# Reshaping a minibinder against a colicin immunity protein

The surface this 93-residue minibinder covers is a mostly helical face of a colicin immunity protein from Enterobacterales. It mixes serines, a cysteine, and aromatic and aliphatic side chains with charged residues, many of them acidic.

Target sequence: MSIYLKDYIDSFIEKKITADEFADSYMSKWKCERDGNLLEKDEDHLSELLSSTFCLADMYNPDDDREEYELNEDQLRDGINKLVLDYLTKK

Starting binder: QRVVIDPNGEGVYEEPDFSLRDPLAIIAFLAKIEKLVAEGMSPLDAAREVIRDHAGPVSPDDVLVILPNGEVLGKSEDDWEEVLEAGRELARQ

A model of the two together, with the target as the first chain:
């Protein structure tokens, strides 16, 4: 189940889906897996990637009223790219 | 269940359900807490609300914040005031 979230992250990084679609859908999928007790089975590095991605998705704002701490699409993708690279290299 | 915020990644955890090490993710998480504080909640109450929203029901004893200086926090009102100040400093970098 958690590999499903990782695959969804990869689709966003690969630009197969937009930030508007990704942010809301990822958070909903994450909460669904959380409520189904599927996240607690993940190893440390995967758990950190998925939790951190949730926080970045929650900070995404597509509109012009974006606060300085909020992310546009390019910033969201760049932040998640860093998280994925950290995951792949911090074993 | 354990909620861990550990920017240096030096802690050892048995089963983290929600863990943050990336500076941007930590800033994002703390920004949600700051918003609730600005609306009138105490830092501790705001932190518990955001944690419950993100990680689900979590015992206060299962929350662990490890500052870069090695200090371990997460339980008291004073702890969360310190965590939020550390987060503001991080965001200025």

All structures and binding outcomes here are computed predictions, not measurements. Each design is made from the best one so far, called the parent.

## Design 1: F18M

How does F18M, in the binder's second strand, stack up against the parent?

Prediction: Behind it. Binder Phe18 rests against target Trp30, Ser51 and Cys55, whereas methionine only grazes them and nearby Phe54. A flexible chain probably fills this site less well than a flat ring. The starting design remains the parent.

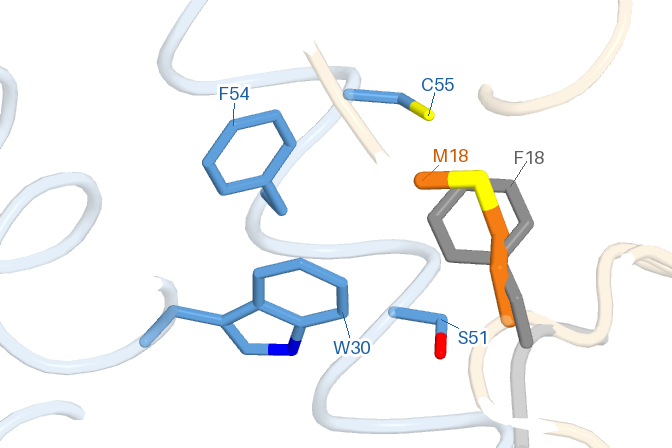
F18M beside target Trp30, Ser51, Phe54 and Cys55, with the old side chain gray, the new one orange and target residues blue. In every panel, a dashed line is a polar contact in that particular model; the text follows the consensus of the predictions, so the two can differ.

## Design 2: S19K+R52K+A55T

Does S19K+R52K+A55T hurt binding?

Prediction: Yes, it hurts. In the second strand, binder Lys19 forms salt bridges with target Asp44 and Glu48, but the backbone hydrogen bond to target Ser51 disappears. In the binder's second helix, Lys52 loses arginine's faint contact with target Arg34, and Thr55 stays marginal. The new charge pairs apparently cannot offset the combined cost, and the parent stays.

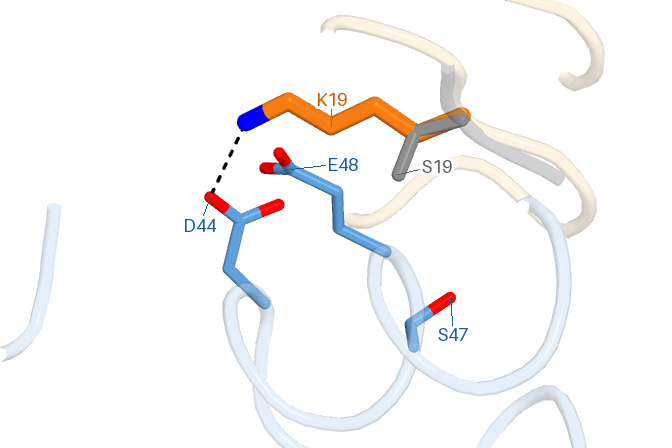
S19K with target Asp44, Ser47 and Glu48.

## Design 3: E15N+D22N+L24S

Does E15N+D22N+L24S gain or lose affinity?

Prediction: It loses affinity. Neutralizing binder Asp22, in a loop, removes a salt bridge with target Lys82, though Asn22 adds a backbone hydrogen bond to target Glu48. In the first helix, binder Ser24 gives up most of leucine's contact with target Leu56, while the binder's loop residue Asn15 merely brushes target Asp44. Either loss could matter, and none of these substitutions is kept.

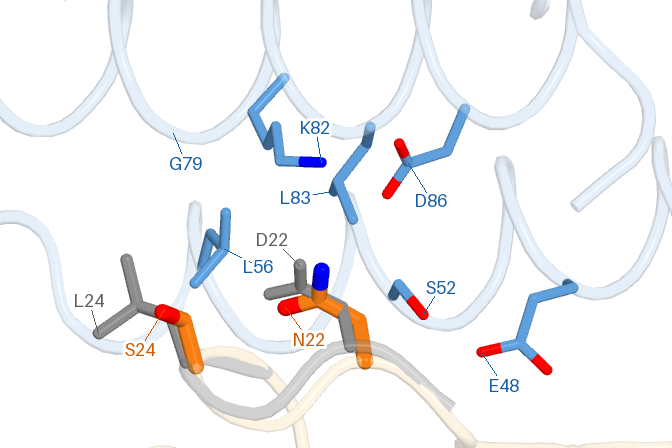
D22N and L24S with target residues including Glu48, Leu56, Lys82 and Leu83.

## Design 4: Q1S

Claim: Q1S makes a better binder than the parent. Agree or disagree?

Prediction: Disagree; it is about equal. Gln1, at the binder's amino terminus, hardly reaches target Glu40, and serine makes no lasting contact. There seems to be little to lose here. The parent is unchanged.

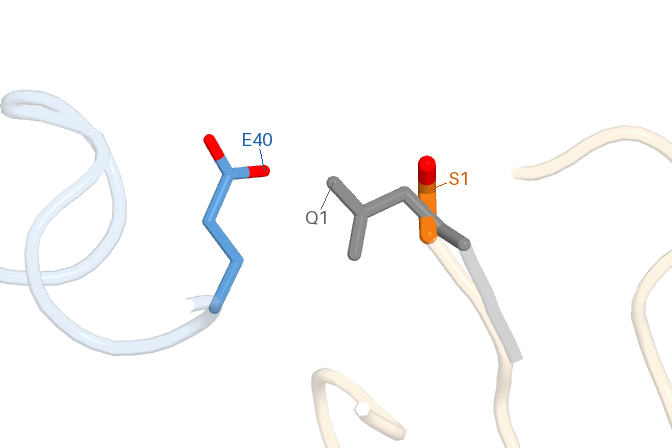
Q1S with target Glu40.

## Design 5: K32R

Where does K32R stand against the parent on binding?

Prediction: Ahead of it. In the binder's first helix, both lysine and arginine form a salt bridge with target Asp58, so the contacts alone do not explain the gain. Arginine's broad guanidinium group may meet the carboxylate with better geometry. K32R is carried forward.

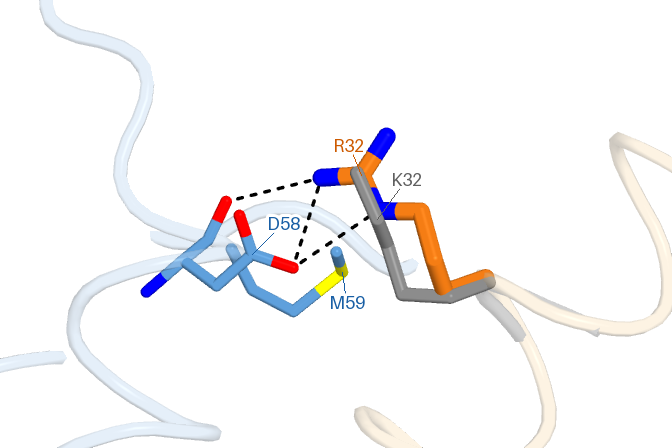
K32R with target Asp58 and Met59.

## Design 6: D17F+S19I+L24M

Is D17F+S19I+L24M harmful to binding?

Prediction: No, it helps. The binder's loop residue Asp17 sits near target Glu40, another negative charge, while phenylalanine instead lies against target Trp30, Leu39 and Glu40. Binder Ile19 keeps the backbone hydrogen bond to target Ser51 and adds packing against target Asp44 and Glu48. Binder Met24 meets target Leu56, as leucine does. Less repulsion and more buried surface plausibly help, though no single substitution can take the credit. All three enter the parent.

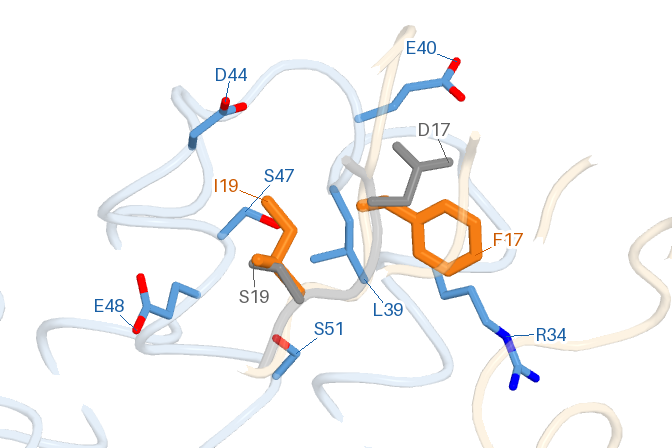
D17F and S19I with target residues including Leu39, Glu40, Asp44, Glu48 and Ser51.

## Design 7: P16D+L20E+A25R

Is affinity gained or lost with P16D+L20E+A25R?

Prediction: Lost, by a wide margin. No reliable bound arrangement emerges, so the new contacts are unknown. In the parent, strand residue Leu20 covers target Ser51, Ser52 and Cys55, first-helix Ala25 sits against target Ser52, and loop residue Pro16 is peripheral. Forcing charges onto that snug, uncharged patch is a likely problem. The parent stays.

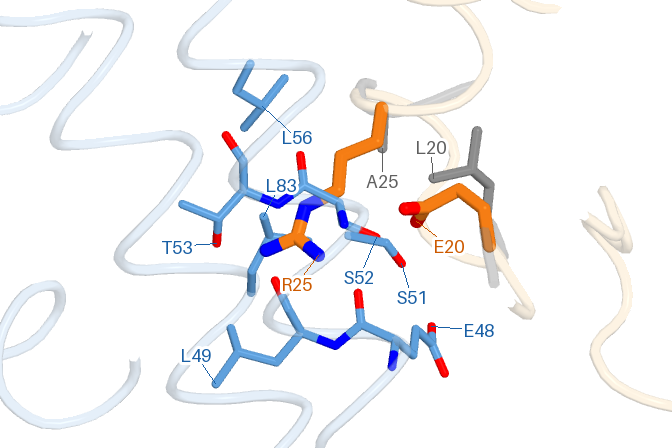
A25R and L20E laid onto the parent's pose, with target residues including Ser51, Ser52 and Leu56.

## Design 8: L20S

Claim: L20S improves on the parent. Agree or disagree?

Prediction: Disagree; it binds far worse. Binder Ser20 hydrogen-bonds to target Ser52 but gives up leucine's packing on target Ser51, Ser52 and Cys55. Binder Phe17 and Phe18 also lose some packing, despite new contacts elsewhere. This suggests that Leu20 helps seat the whole segment, and it is retained.

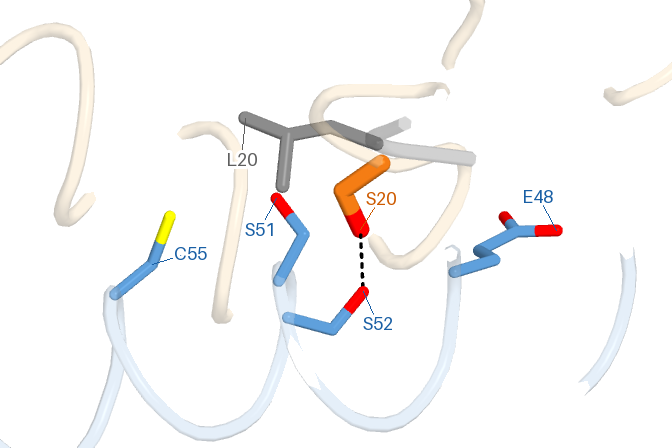
L20S with target Glu48, Ser51, Ser52 and Cys55.

## Design 9: F17S+A25D+H54F

How does F17S+A25D+H54F compare with the parent?

Prediction: Far behind it, with no dependable placement on the target. The substitutions remove the binder ring that covers target Trp30, Leu39 and Glu40, put a charge where binder Ala25 meets target Ser52, and replace the second-helix histidine beside target Phe54. Their effects cannot be separated, and all are dropped.

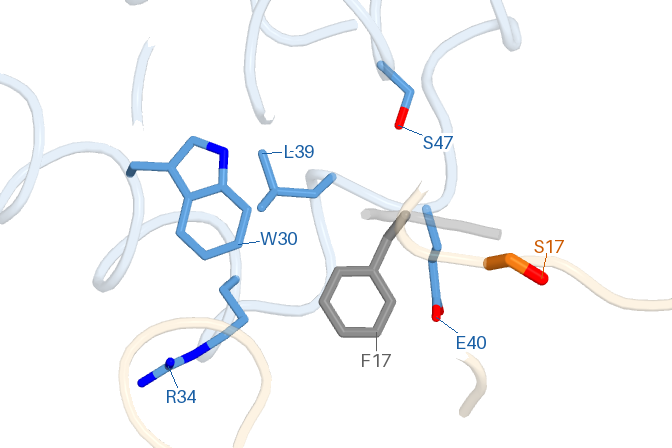
F17S laid onto the parent's pose, with target Trp30, Arg34, Leu39, Glu40 and Ser47.

## Design 10: A28G

Does A28G weaken binding?

Prediction: No, binding is essentially unchanged. Ala28, in the binder's first helix, touches target Cys55 and Met59, while glycine only skims the methionine. The methyl group appears to contribute little despite lying in the interface. With no gain, the parent keeps alanine.

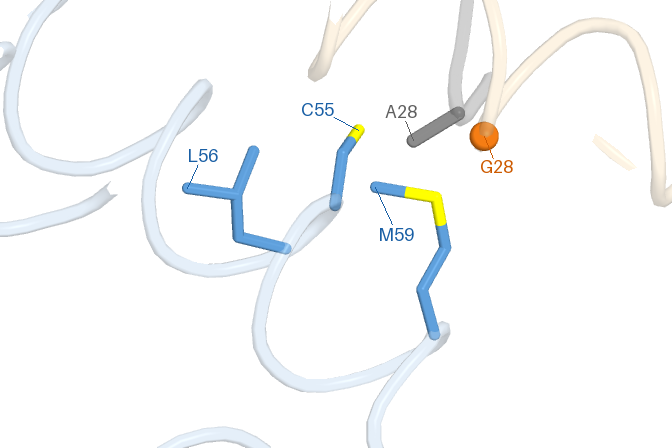
A28G with target Cys55, Leu56 and Met59.

## Design 11: F18N

Does F18N raise or lower affinity?

Prediction: It lowers it sharply. Binder Asn18 makes a hydrogen bond to target Ser51 in place of the ring's packing against target Trp30, Ser51 and Cys55. Next door, binder Ile19 loses its backbone bond to that serine. A small polar group seems a poor exchange for a broad nonpolar surface, and Phe18 stays.

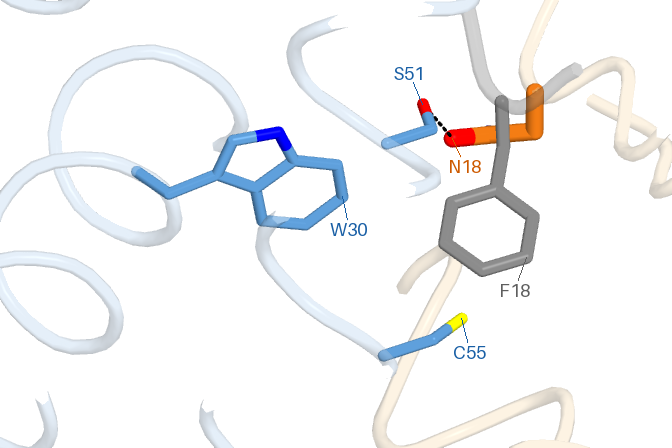
F18N with target Trp30, Ser51 and Cys55.

## Design 12: F18Y+A28V+G56S

Claim: F18Y+A28V+G56S binds better than the parent. Agree or disagree?

Prediction: Disagree; it binds much worse. Binder Tyr18 keeps phenylalanine's partners, binder Val28 adds contact with target Leu56, and Ser56, in a binder loop, gains a backbone hydrogen bond to target Arg34. These contacts do not explain the drop. A buried hydroxyl, crowding by valine or the loss of glycine's flexibility could each contribute. The parent stands.

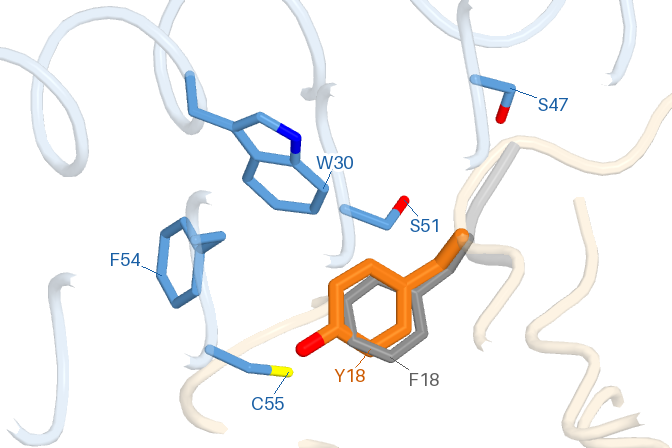
F18Y with target Trp30, Ser47, Ser51, Phe54 and Cys55.

## Design 13: F18I+I19R+A28W

How does F18I+I19R+A28W stack up against the parent?

Prediction: A long way behind. Binder Ile18 retains only a light touch on target Ser51. Binder Arg19 gains a salt bridge with target Glu48 but loses the backbone bond to Ser51, and binder Trp28 spreads across target Phe54, Cys55, Asp58 and Met59. The binder shifts, and its Leu20 leaves target Ser52 and Cys55. The new contacts may come at the expense of the strand's fit, and nothing is kept.

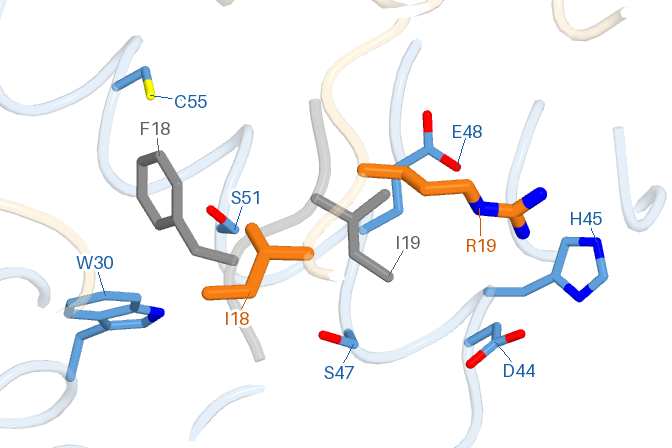
I19R and F18I with target residues including Trp30, Asp44, Glu48 and Ser51.

## Design 14: A55L

Does A55L hurt binding?

Prediction: No, it helps. In the binder's second helix, Ala55 scarcely meets target Arg34, whereas leucine reaches target Trp30. Binder His54 also gains a hydrogen bond to target Asp58. Covering more of the tryptophan probably helps outweigh the losses: binder Asp53 releases target Lys31 and Arg34, and binder Leu20 no longer packs against target Ser52. A55L joins the parent.

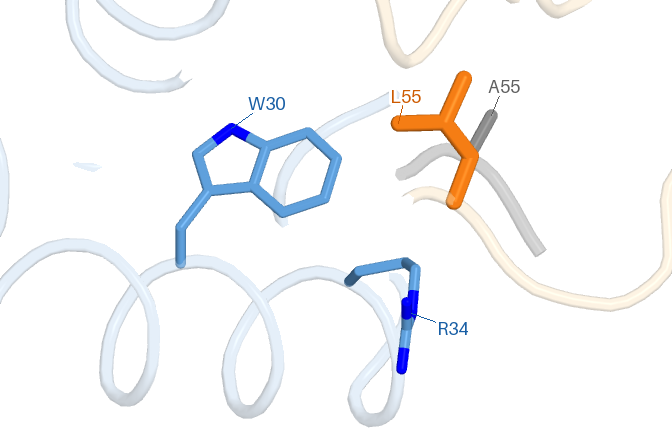
A55L with target Trp30 and Arg34.

## Design 15: F18S

Does F18S gain or lose affinity relative to the parent?

Prediction: It loses a great deal. Binder Ser18 hydrogen-bonds to target Ser51 but leaves target Trp30 and Cys55 without the ring's packing. As with asparagine, a polar bond appears unable to replace that coverage. The parent keeps Phe18.

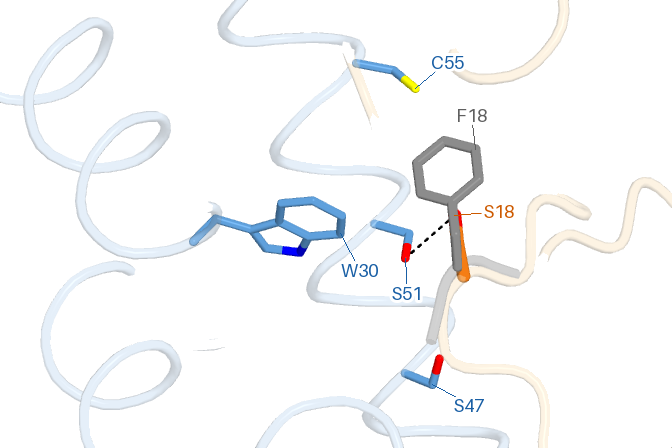
F18S with target Trp30, Ser47, Ser51 and Cys55.

## Design 16: G56E

Claim: G56E gives a better binder. Agree or disagree?

Prediction: Disagree; it binds far worse. Glycine and glutamate both just graze target Arg34, with no salt bridge forming, and binder Ile19 loses contact with target Ser47. Such modest changes hardly explain the result. The loop after the binder's second helix may need a backbone shape that glycine adopts most easily. Gly56 stays.

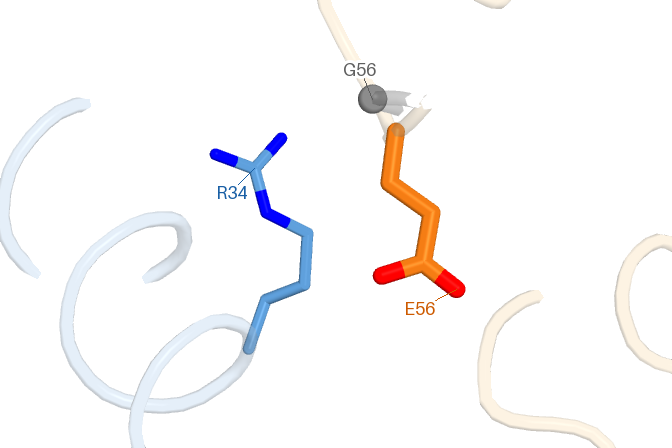
G56E with target Arg34.

## Design 17: H54Y

How does H54Y fare against the parent?

Prediction: It falls behind. Like histidine, binder Tyr54 makes a backbone hydrogen bond to target Arg34, leans on target Phe54 and hydrogen-bonds to target Asp58. It also presses against that aspartate, whose backbone loses a hydrogen bond from binder Arg32. The larger ring may disturb this shared site, so histidine remains.

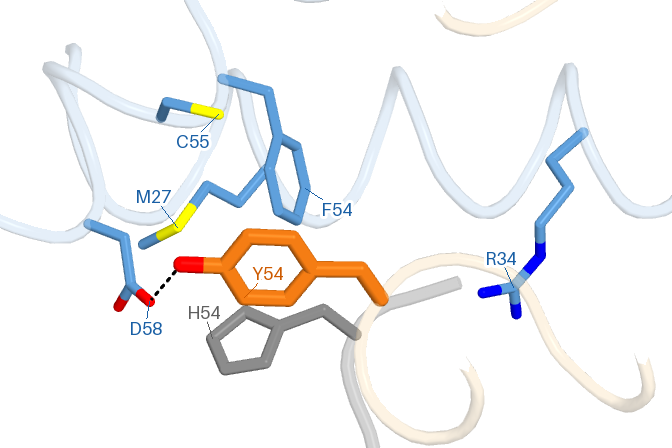
H54Y with target residues including Arg34, Phe54 and Asp58.

## Design 18: A25Y

Is binding hurt by A25Y?

Prediction: Yes, severely. Binder Tyr25 extends beyond alanine's partner, target Ser52, to target Leu56 and Leu83. Although a salt bridge appears elsewhere, binder Phe17, Asp22 and Ala28 lose their packing with target Glu40, Leu83 and Cys55, respectively. The bulky ring probably acts as a wedge, and it is not kept.

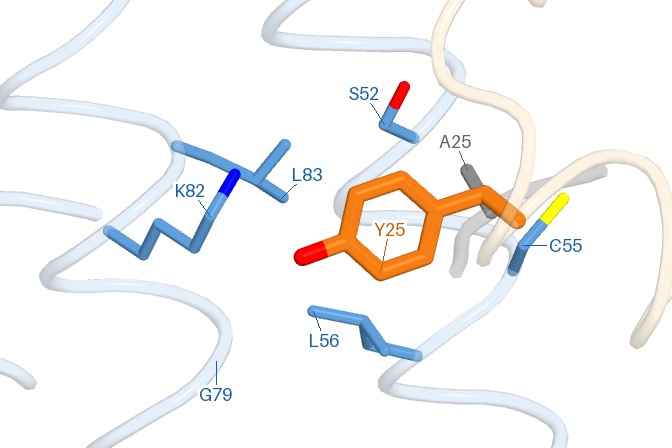
A25Y with target residues including Ser52, Cys55, Leu56 and Leu83.

## The resulting binder: D17F+S19I+L24M+K32R+A55L

The best design combines the substitutions of designs 5, 6 and 14. It is predicted to bind far better than the start, and its interface is modelled with confidence.

Final binder: QRVVIDPNGEGVYEEPFFILRDPMAIIAFLARIEKLVAEGMSPLDAAREVIRDHLGPVSPDDVLVILPNGEVLGKSEDDWEEVLEAGRELARQ

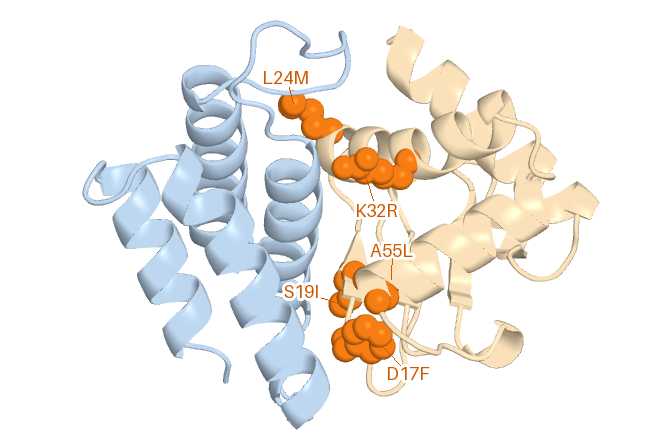
The final complex, with the target pale blue, the binder pale orange and side chains that differ from the start as orange spheres.

## What does this target want from a binder?

The predictions favor a hydrophobic run at binder positions 17 to 20. Single substitutions give the firmest support to Phe18, against target Trp30, Ser51 and Cys55, and to Leu20, against the same serine and cysteine. Binder Phe17 and Ile19 are supported only as part of a group. Leucine at binder position 55 adds useful coverage of target Trp30.

Around target Asp58, they favor arginine over lysine at binder position 32 and histidine over tyrosine at 54. The salt bridge from binder Asp22 to target Lys82 may also be worth keeping.

They also favor leaving binder Ala25 and Gly56 small, while position 28 accepts alanine or glycine. The changes to avoid are trading the strand's nonpolar packing for small polar side chains, and adding bulk or charge that wins a local contact while displacing established ones.